Substitutions in a nanobody against a Rikenella lipocalin

The target is a lipocalin family protein from an uncultured Rikenella sp., possibly a single domain of it: MTWEVYKTYYADEEGSEWDDEYGVAAGCQSFLIITANGTGAMEDIDEGNKHTTSFTYEIESGYVTITDSYGDTERWTVKSLTDKGLVLESICGNETLAIYYKRIK

The starting nanobody, numbered sequentially rather than by an antibody scheme, is: QVQLVESGGGLVQAGGSLRLSCAASGSILRILIMGWYRQAPGKQREVVATSDDGGSTDYADSVKGRFTISRDNDKNTVDLQMNNLKPEDTADYYCRAGIRLTVLYSRPYWGQGTQVTVSS

Backbone model:
Amino acid sequence: MTWEVYKTYYADEEGSEWDDEYGVAAGCQSFLIITANGTGAMEDIDEGNKHTTSFTYEIESGYVTITDSYGDTERWTVKSLTDKGLVLESICGNETLAIYYKRIK
Amino acid sequence: QVQLVESGGGLVQAGGSLRLSCAASGSILRILIMGWYRQAPGKQREVVATSDDGGSTDYADSVKGRFTISRDNDKNTVDLQMNNLKPEDTADYYCRAGIRLTVLYSRPYWGQGTQVTVSS
Repeated sequence: MTWEVYKTYYADEEGSEWDDEYGVAAGCQSFLIITANGTGAMEDIDEGNKHTTSFTYEIESGYVTITDSYGDTERWTVKSLTDKGLVLESICGNETLAIYYKRIK
Repeated sequence: QVQLVESGGGLVQAGGSLRLSCAASGSILRILIMGWYRQAPGKQREVVATSDDGGSTDYADSVKGRFTISRDNDKNTVDLQMNNLKPEDTADYYCRAGIRLTVLYSRPYWGQGTQVTVSS
């Protein structure tokens, strides 16, 4: 499965903001690539330059835990999952980051 | 909070040399690609040179053979050595970095720019 970032949301004690500067026209594309064997990758295309970051993942009731090649882990709440959309959310203290994906494959 | 800070700009005679430097600071998981862009008065911003995290470099045709990009991953810096400067190289020069903040989240950052003026 392949998902593309189309907007992000950030909030803290001072306020909140949306960032929708993603896509071909913005020169910044990010893809989440998930395979059934517990592996995945982020593929970034930044002004035409491609970079791939590989990871492993585990799914636990409403959460996904991501582990990169350095052994660093992070946990995301699956806030929404449909046939066409995915929302992952991370809450750390008073900060919220949400990543909004559309399905492309 | 991530910041990019450029330095090394200034006024130079045609045929001269300058070295630009850009340092990234803040809470950074990884820097993916770093590069230099420039914008001359009345023109659109254009890519000058890029360096990815594996050491691959790319240059605009107009600067090949004259400019050299180099990256120091330990210091999170990218430098642009500019030799044989021409008046048409006059522009504001901007550092840009694609920065991974978390495994699933990255975004570009821009510096504030440094002016390079090449007099004839």

All structures and binding effects here are inferred by computation, not observed.

The first mutant is D53->E in CDR2, where the aspartate hydrogen bonds to target H51. The model says the interface is about as strong as before. Glutamate only grazes H51, so that bond seems dispensable. The starting design remains the parent sequence.

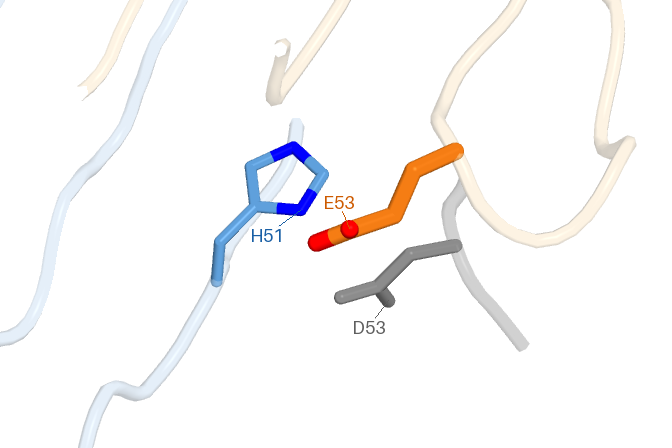
D53->E beside target H51, with the old side chain gray, the new one orange and target residues blue. In every panel, a dashed line is a polar contact in that particular model; the text goes by what most predictions agree on, which may be fewer bonds.

L104->S changes a CDR3 leucine that rests against target M42, F55, I66 and W76 and makes a backbone hydrogen bond to E74. The predicted verdict is destabilizing, and the substitution is dropped. Serine touches and hydrogen bonds to W76 but loses the rest, probably because it is too small and polar for this hydrophobic pocket.

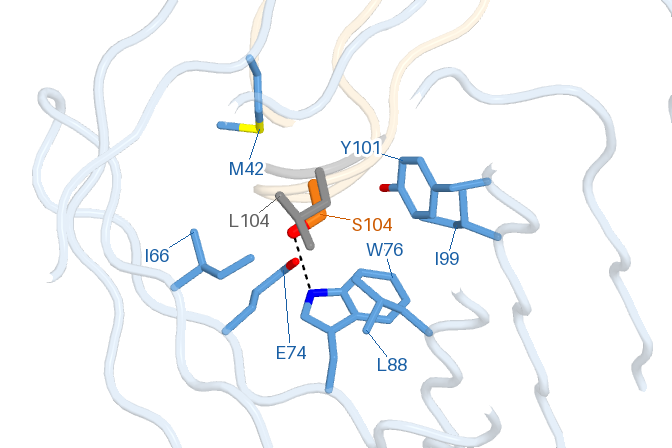
L104->S among target M42, I66, E74 and W76.

T102->P replaces a CDR3 threonine that hydrogen bonds to target E74. In simulations, this mutant is predicted to bind about as favorably as the parent sequence, which stays. Proline lies against target W76 and L97, perhaps making up in nonpolar contact for the lost bond.

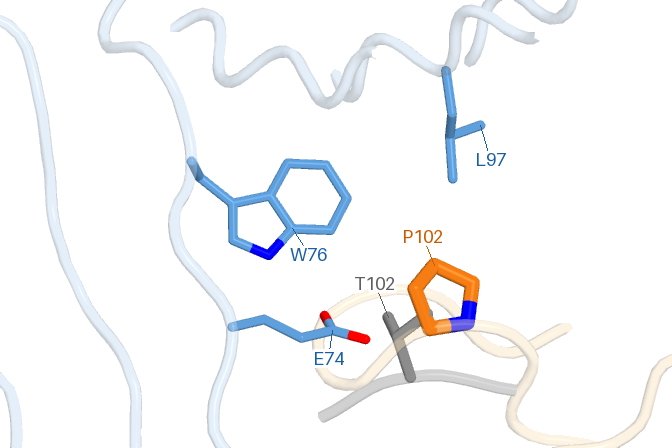
T102->P with target E74, W76 and L97.

R100->Y removes a CDR3 arginine that forms a salt bridge with target D44 and a hydrogen bond with T53. The model says binding holds roughly steady, so arginine stays. Tyrosine hydrogen bonds to D44 and leans on target M42, suggesting that a neutral donor can stand in for the charge.

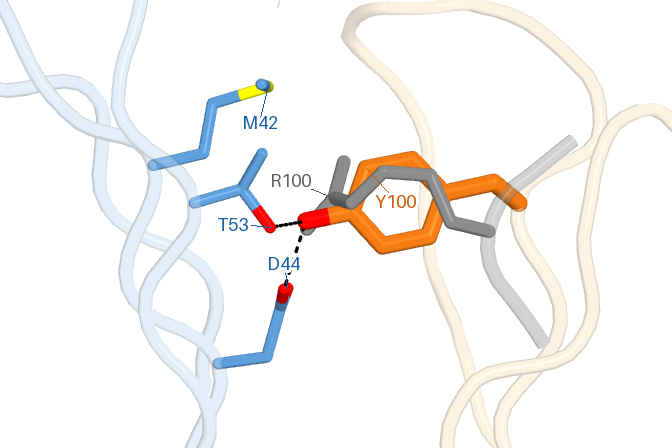
R100->Y with target M42, D44 and T53.

The next mutant combines G98->F and V103->I in CDR3. The glycine hardly reaches target D46, while the valine contacts target F55, I66, D68 and E74, bonding to the last through its backbone. The pair is predicted to stabilize binding, and this mutant becomes the parent sequence. Phenylalanine covers target C28, D44 and D46. Isoleucine keeps the backbone bond and trades F55 for D72 and T73, and binder R30 gains a salt bridge to D72. Burying more surface is a plausible explanation, though neither substitution can be credited alone.

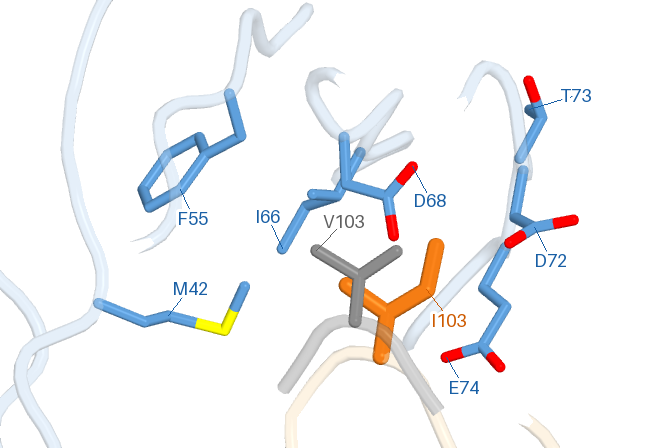
V103->I with target F55, I66, D68, D72, T73 and E74.

In CDR1, L29->Y and R30->V come together. The leucine brushes target D72 and E74, and the arginine lies on target Y70 and pairs with D72. The mutant is predicted to bind less favorably than the parent sequence and is set aside. Tyrosine hydrogen bonds to target D68, but valine finds no lasting partner, and binder I103 loses D72 and T73. Removing a positive charge beside an acidic patch may be the cost, although the tyrosine could also contribute.

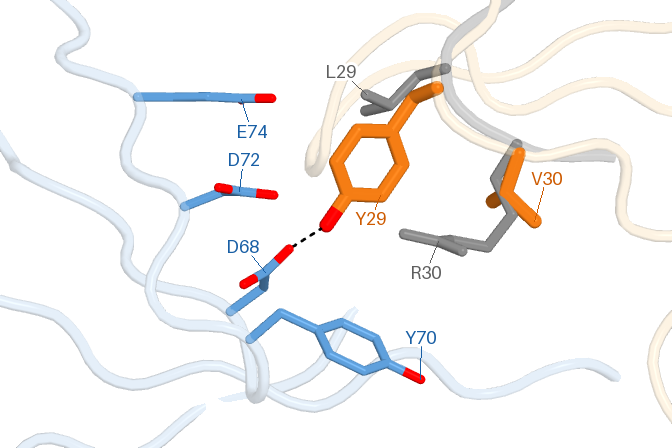
L29->Y and R30->V with target D68, Y70, D72 and E74.

Y105->P replaces a CDR3 tyrosine that sits against target T8 and L97. The model says the interface weakens greatly, so tyrosine stays. Proline contacts target I99 instead. It has no backbone NH and restricts backbone angles, so it may distort the loop next to binder L104.

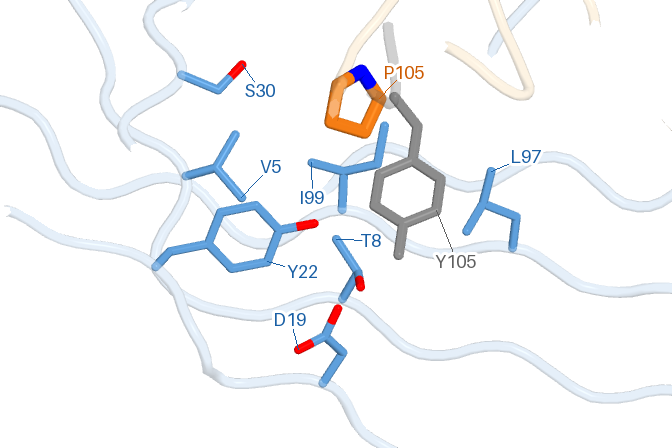
Y105->P with target T8, L97 and I99.

L104->M changes the leucine now nestled among target M42, I66 and W76. The computed verdict is neutral, and leucine is retained. Methionine keeps all three contacts and adds target L32. Unlike serine, it offers a hydrophobic chain of about leucine's size, which appears to suit the pocket.

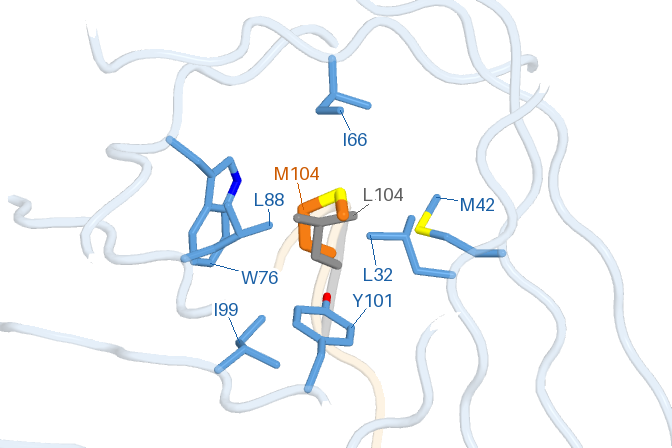
L104->M among target L32, M42, I66 and W76.

I103->N replaces the isoleucine that touches target I66, D68, D72, T73 and E74. From simulations, the mutant is expected to bind much like the parent sequence, which is kept. Asparagine preserves the I66 contact and the backbone bond to E74, and adds hydrogen bonds to target W76 and the backbone of I66 and D72. These well-placed polar contacts seem to offset the lost packing.

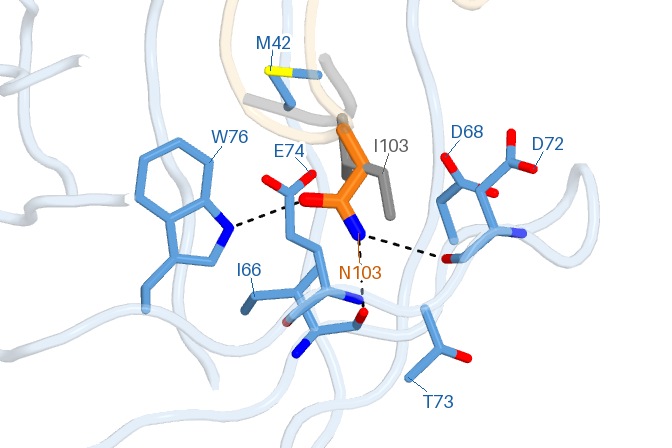
I103->N with target I66, D72, E74 and W76.

Y105->N again removes the ring lying on target T8 and L97. The model says the interface holds, and the parent sequence is unchanged. Asparagine retains only L97. The ring therefore looks dispensable, which points to the backbone as proline's problem.

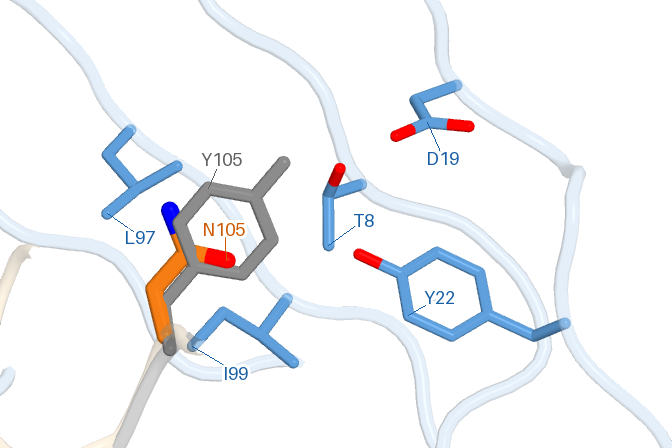
Y105->N with target T8 and L97.

P108->N alters a CDR3 proline that only skims target C28 and D46. The predicted effect is neutral, and proline stays. Asparagine gains a hydrogen bond to D46, perhaps just enough to repay the loss of proline's rigidity.

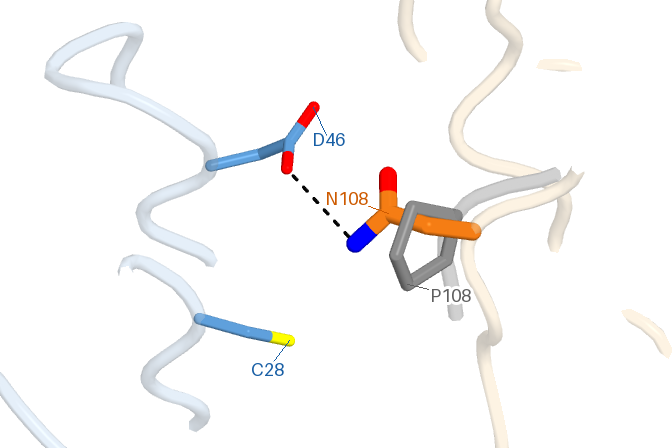
P108->N with target C28 and D46.

Y105->L puts an aliphatic side chain in place of the tyrosine against target T8 and L97. Computed binding is on a par with the parent sequence, so the substitution is not adopted. Leucine keeps both contacts, further evidence that this position needs neither a ring nor a hydroxyl.

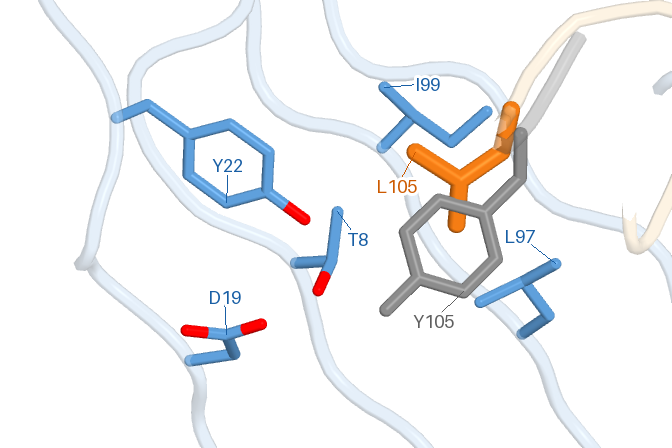
Y105->L with target T8 and L97.

I33->T changes a CDR1 isoleucine that rests on target N49. The model says the interface strengthens, and this mutant becomes the parent sequence. Threonine itself just brushes target H51, but binder F98 now reaches H51 and binder S106 hydrogen bonds to target D44. The gain may be indirect, with the smaller residue letting CDR3 settle against the target.

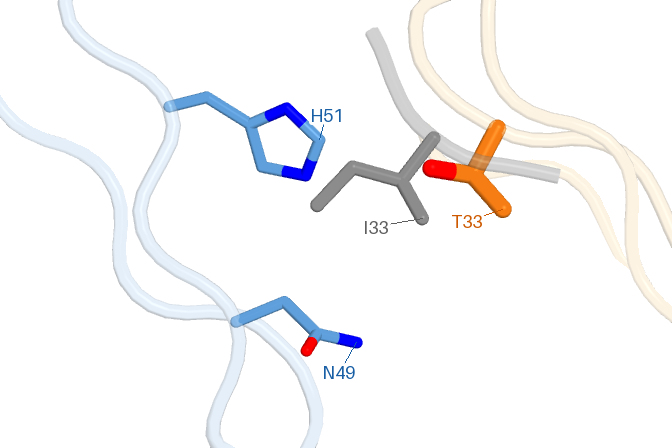
I33->T with target N49 and H51.

L29->Y is next paired with R30->N. In the parent sequence the leucine touches target D72, and the arginine lies on Y70 and forms salt bridges with D68 and D72. The prediction is destabilizing, and neither substitution is kept. Tyrosine again bonds to D68, asparagine makes no stable contact, and binder I103 again loses D72 and T73. The missing charge is a likely cause, but both of these CDR1 double mutants carry Y29, so its effect cannot be separated.

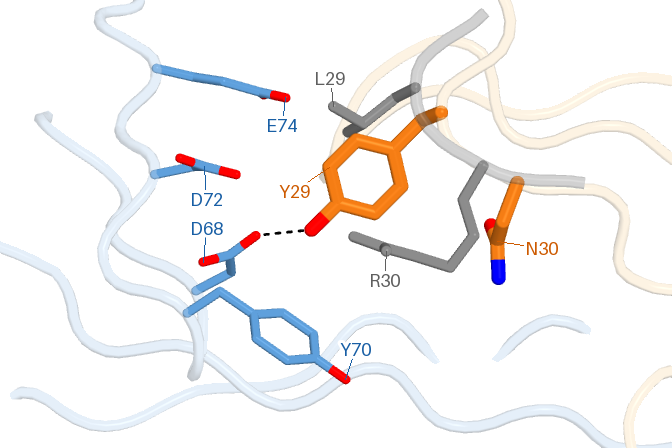
L29->Y and R30->N with target D68, Y70, D72 and E74.

P108->N returns, now in the parent sequence containing T33, where the proline sits against target C28. In simulations, the mutant is predicted to bind far less favorably, and it is discarded. Asparagine only grazes C28 and D46, without its earlier hydrogen bond. Proline may matter more once the loop has settled, though the contacts hardly explain so large a drop. A substitution tolerated in one background need not be tolerated in another.

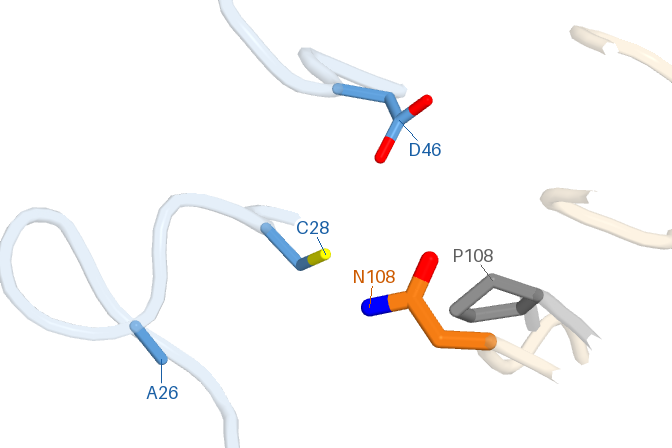
P108->N with target A26, C28 and D46.

T102->G and S106->Y are made together in CDR3. The threonine touches target W76, and the serine hydrogen bonds to target D44 and, through its backbone, to Y22. The model says the interface becomes much weaker, so both are dropped. Glycine scarcely reaches target E74, and tyrosine presses on target S30 and D44 without either of serine's bonds. Binder Y37 also loses its bond to target E47, and F98 its contact with H51. A looser loop, crowding by tyrosine, or both could be responsible.

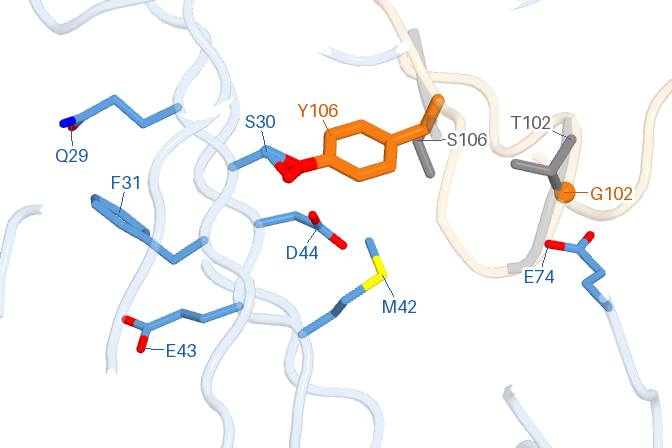
T102->G and S106->Y with target S30, D44 and E74.

D53->Y changes the CDR2 aspartate, which now only brushes target Y70. The computed verdict is neutral, and aspartate stays. Tyrosine is equally remote from Y70, so this position probably contributes little.

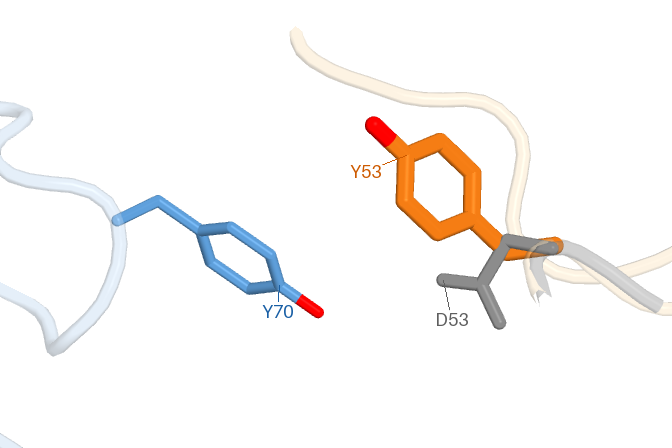
D53->Y beside target Y70.

L104->G removes the side chain held by target M42, I66 and W76. The mutant is expected to bind far less favorably than the parent sequence and is not kept. Glycine makes only glancing contact with target M42, I99 and Y101. Binder I103 and S106 lose their bonds to target E74 and D44, and F98 loses H51. Together with serine and methionine, this suggests that filling the pocket anchors the whole loop.

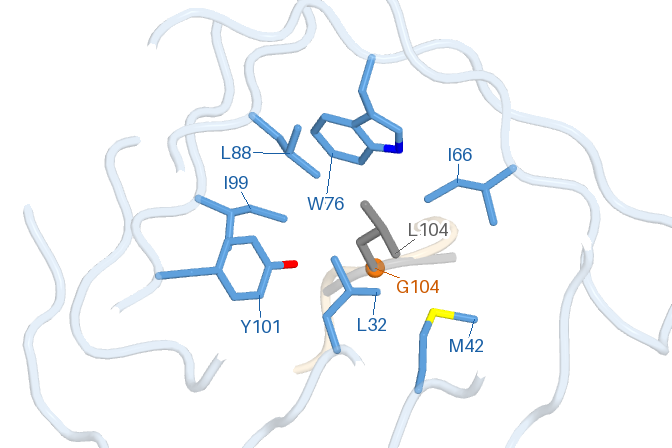
L104->G among target M42, I66, W76, I99 and Y101.

The best design overall carries I33->T, G98->F and V103->I. It is predicted to bind far better than the starting nanobody, with moderate confidence in the modelled interface.

Its sequence is: QVQLVESGGGLVQAGGSLRLSCAASGSILRILTMGWYRQAPGKQREVVATSDDGGSTDYADSVKGRFTISRDNDKNTVDLQMNNLKPEDTADYYCRAFIRLTILYSRPYWGQGTQVTVSS

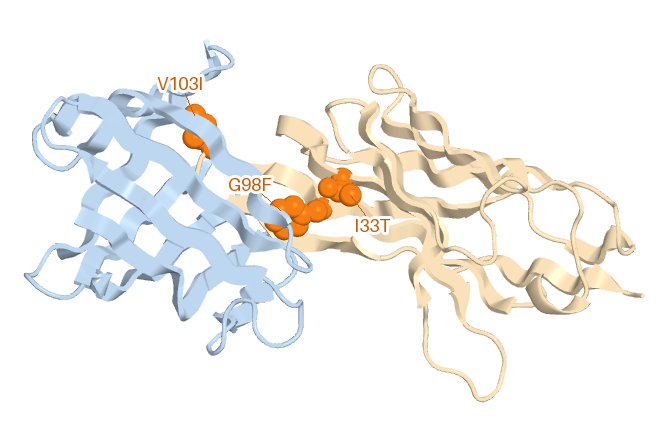
The final complex, with the target pale blue, the binder pale orange and the side chains that differ from the start as orange spheres.

For this target, the predictions favor an interface carried mainly by CDR3. Binder position 104 needs a sizeable hydrophobic residue, leucine or methionine, against target M42, I66 and W76. Position 103 accepts isoleucine or asparagine, both preserving the backbone bond to target E74. Phenylalanine at 98, introduced together with I103, covers target C28, D44, D46 and H51, and threonine is preferred to isoleucine at binder position 33.

The acidic surface is met by binder R30 at target D68 and D72, R96 at D46 and E47, and R100 at D44. Of these, R96 is untested, and R100 could give way to tyrosine in the starting design. Binder position 53 is permissive, and 105 accepts tyrosine, leucine or asparagine.

The predictions argue against serine or glycine at binder position 104, proline at 105, and asparagine at 108 once T33 is present. They also disfavor combining Y29 with the loss of R30, or G102 with Y106.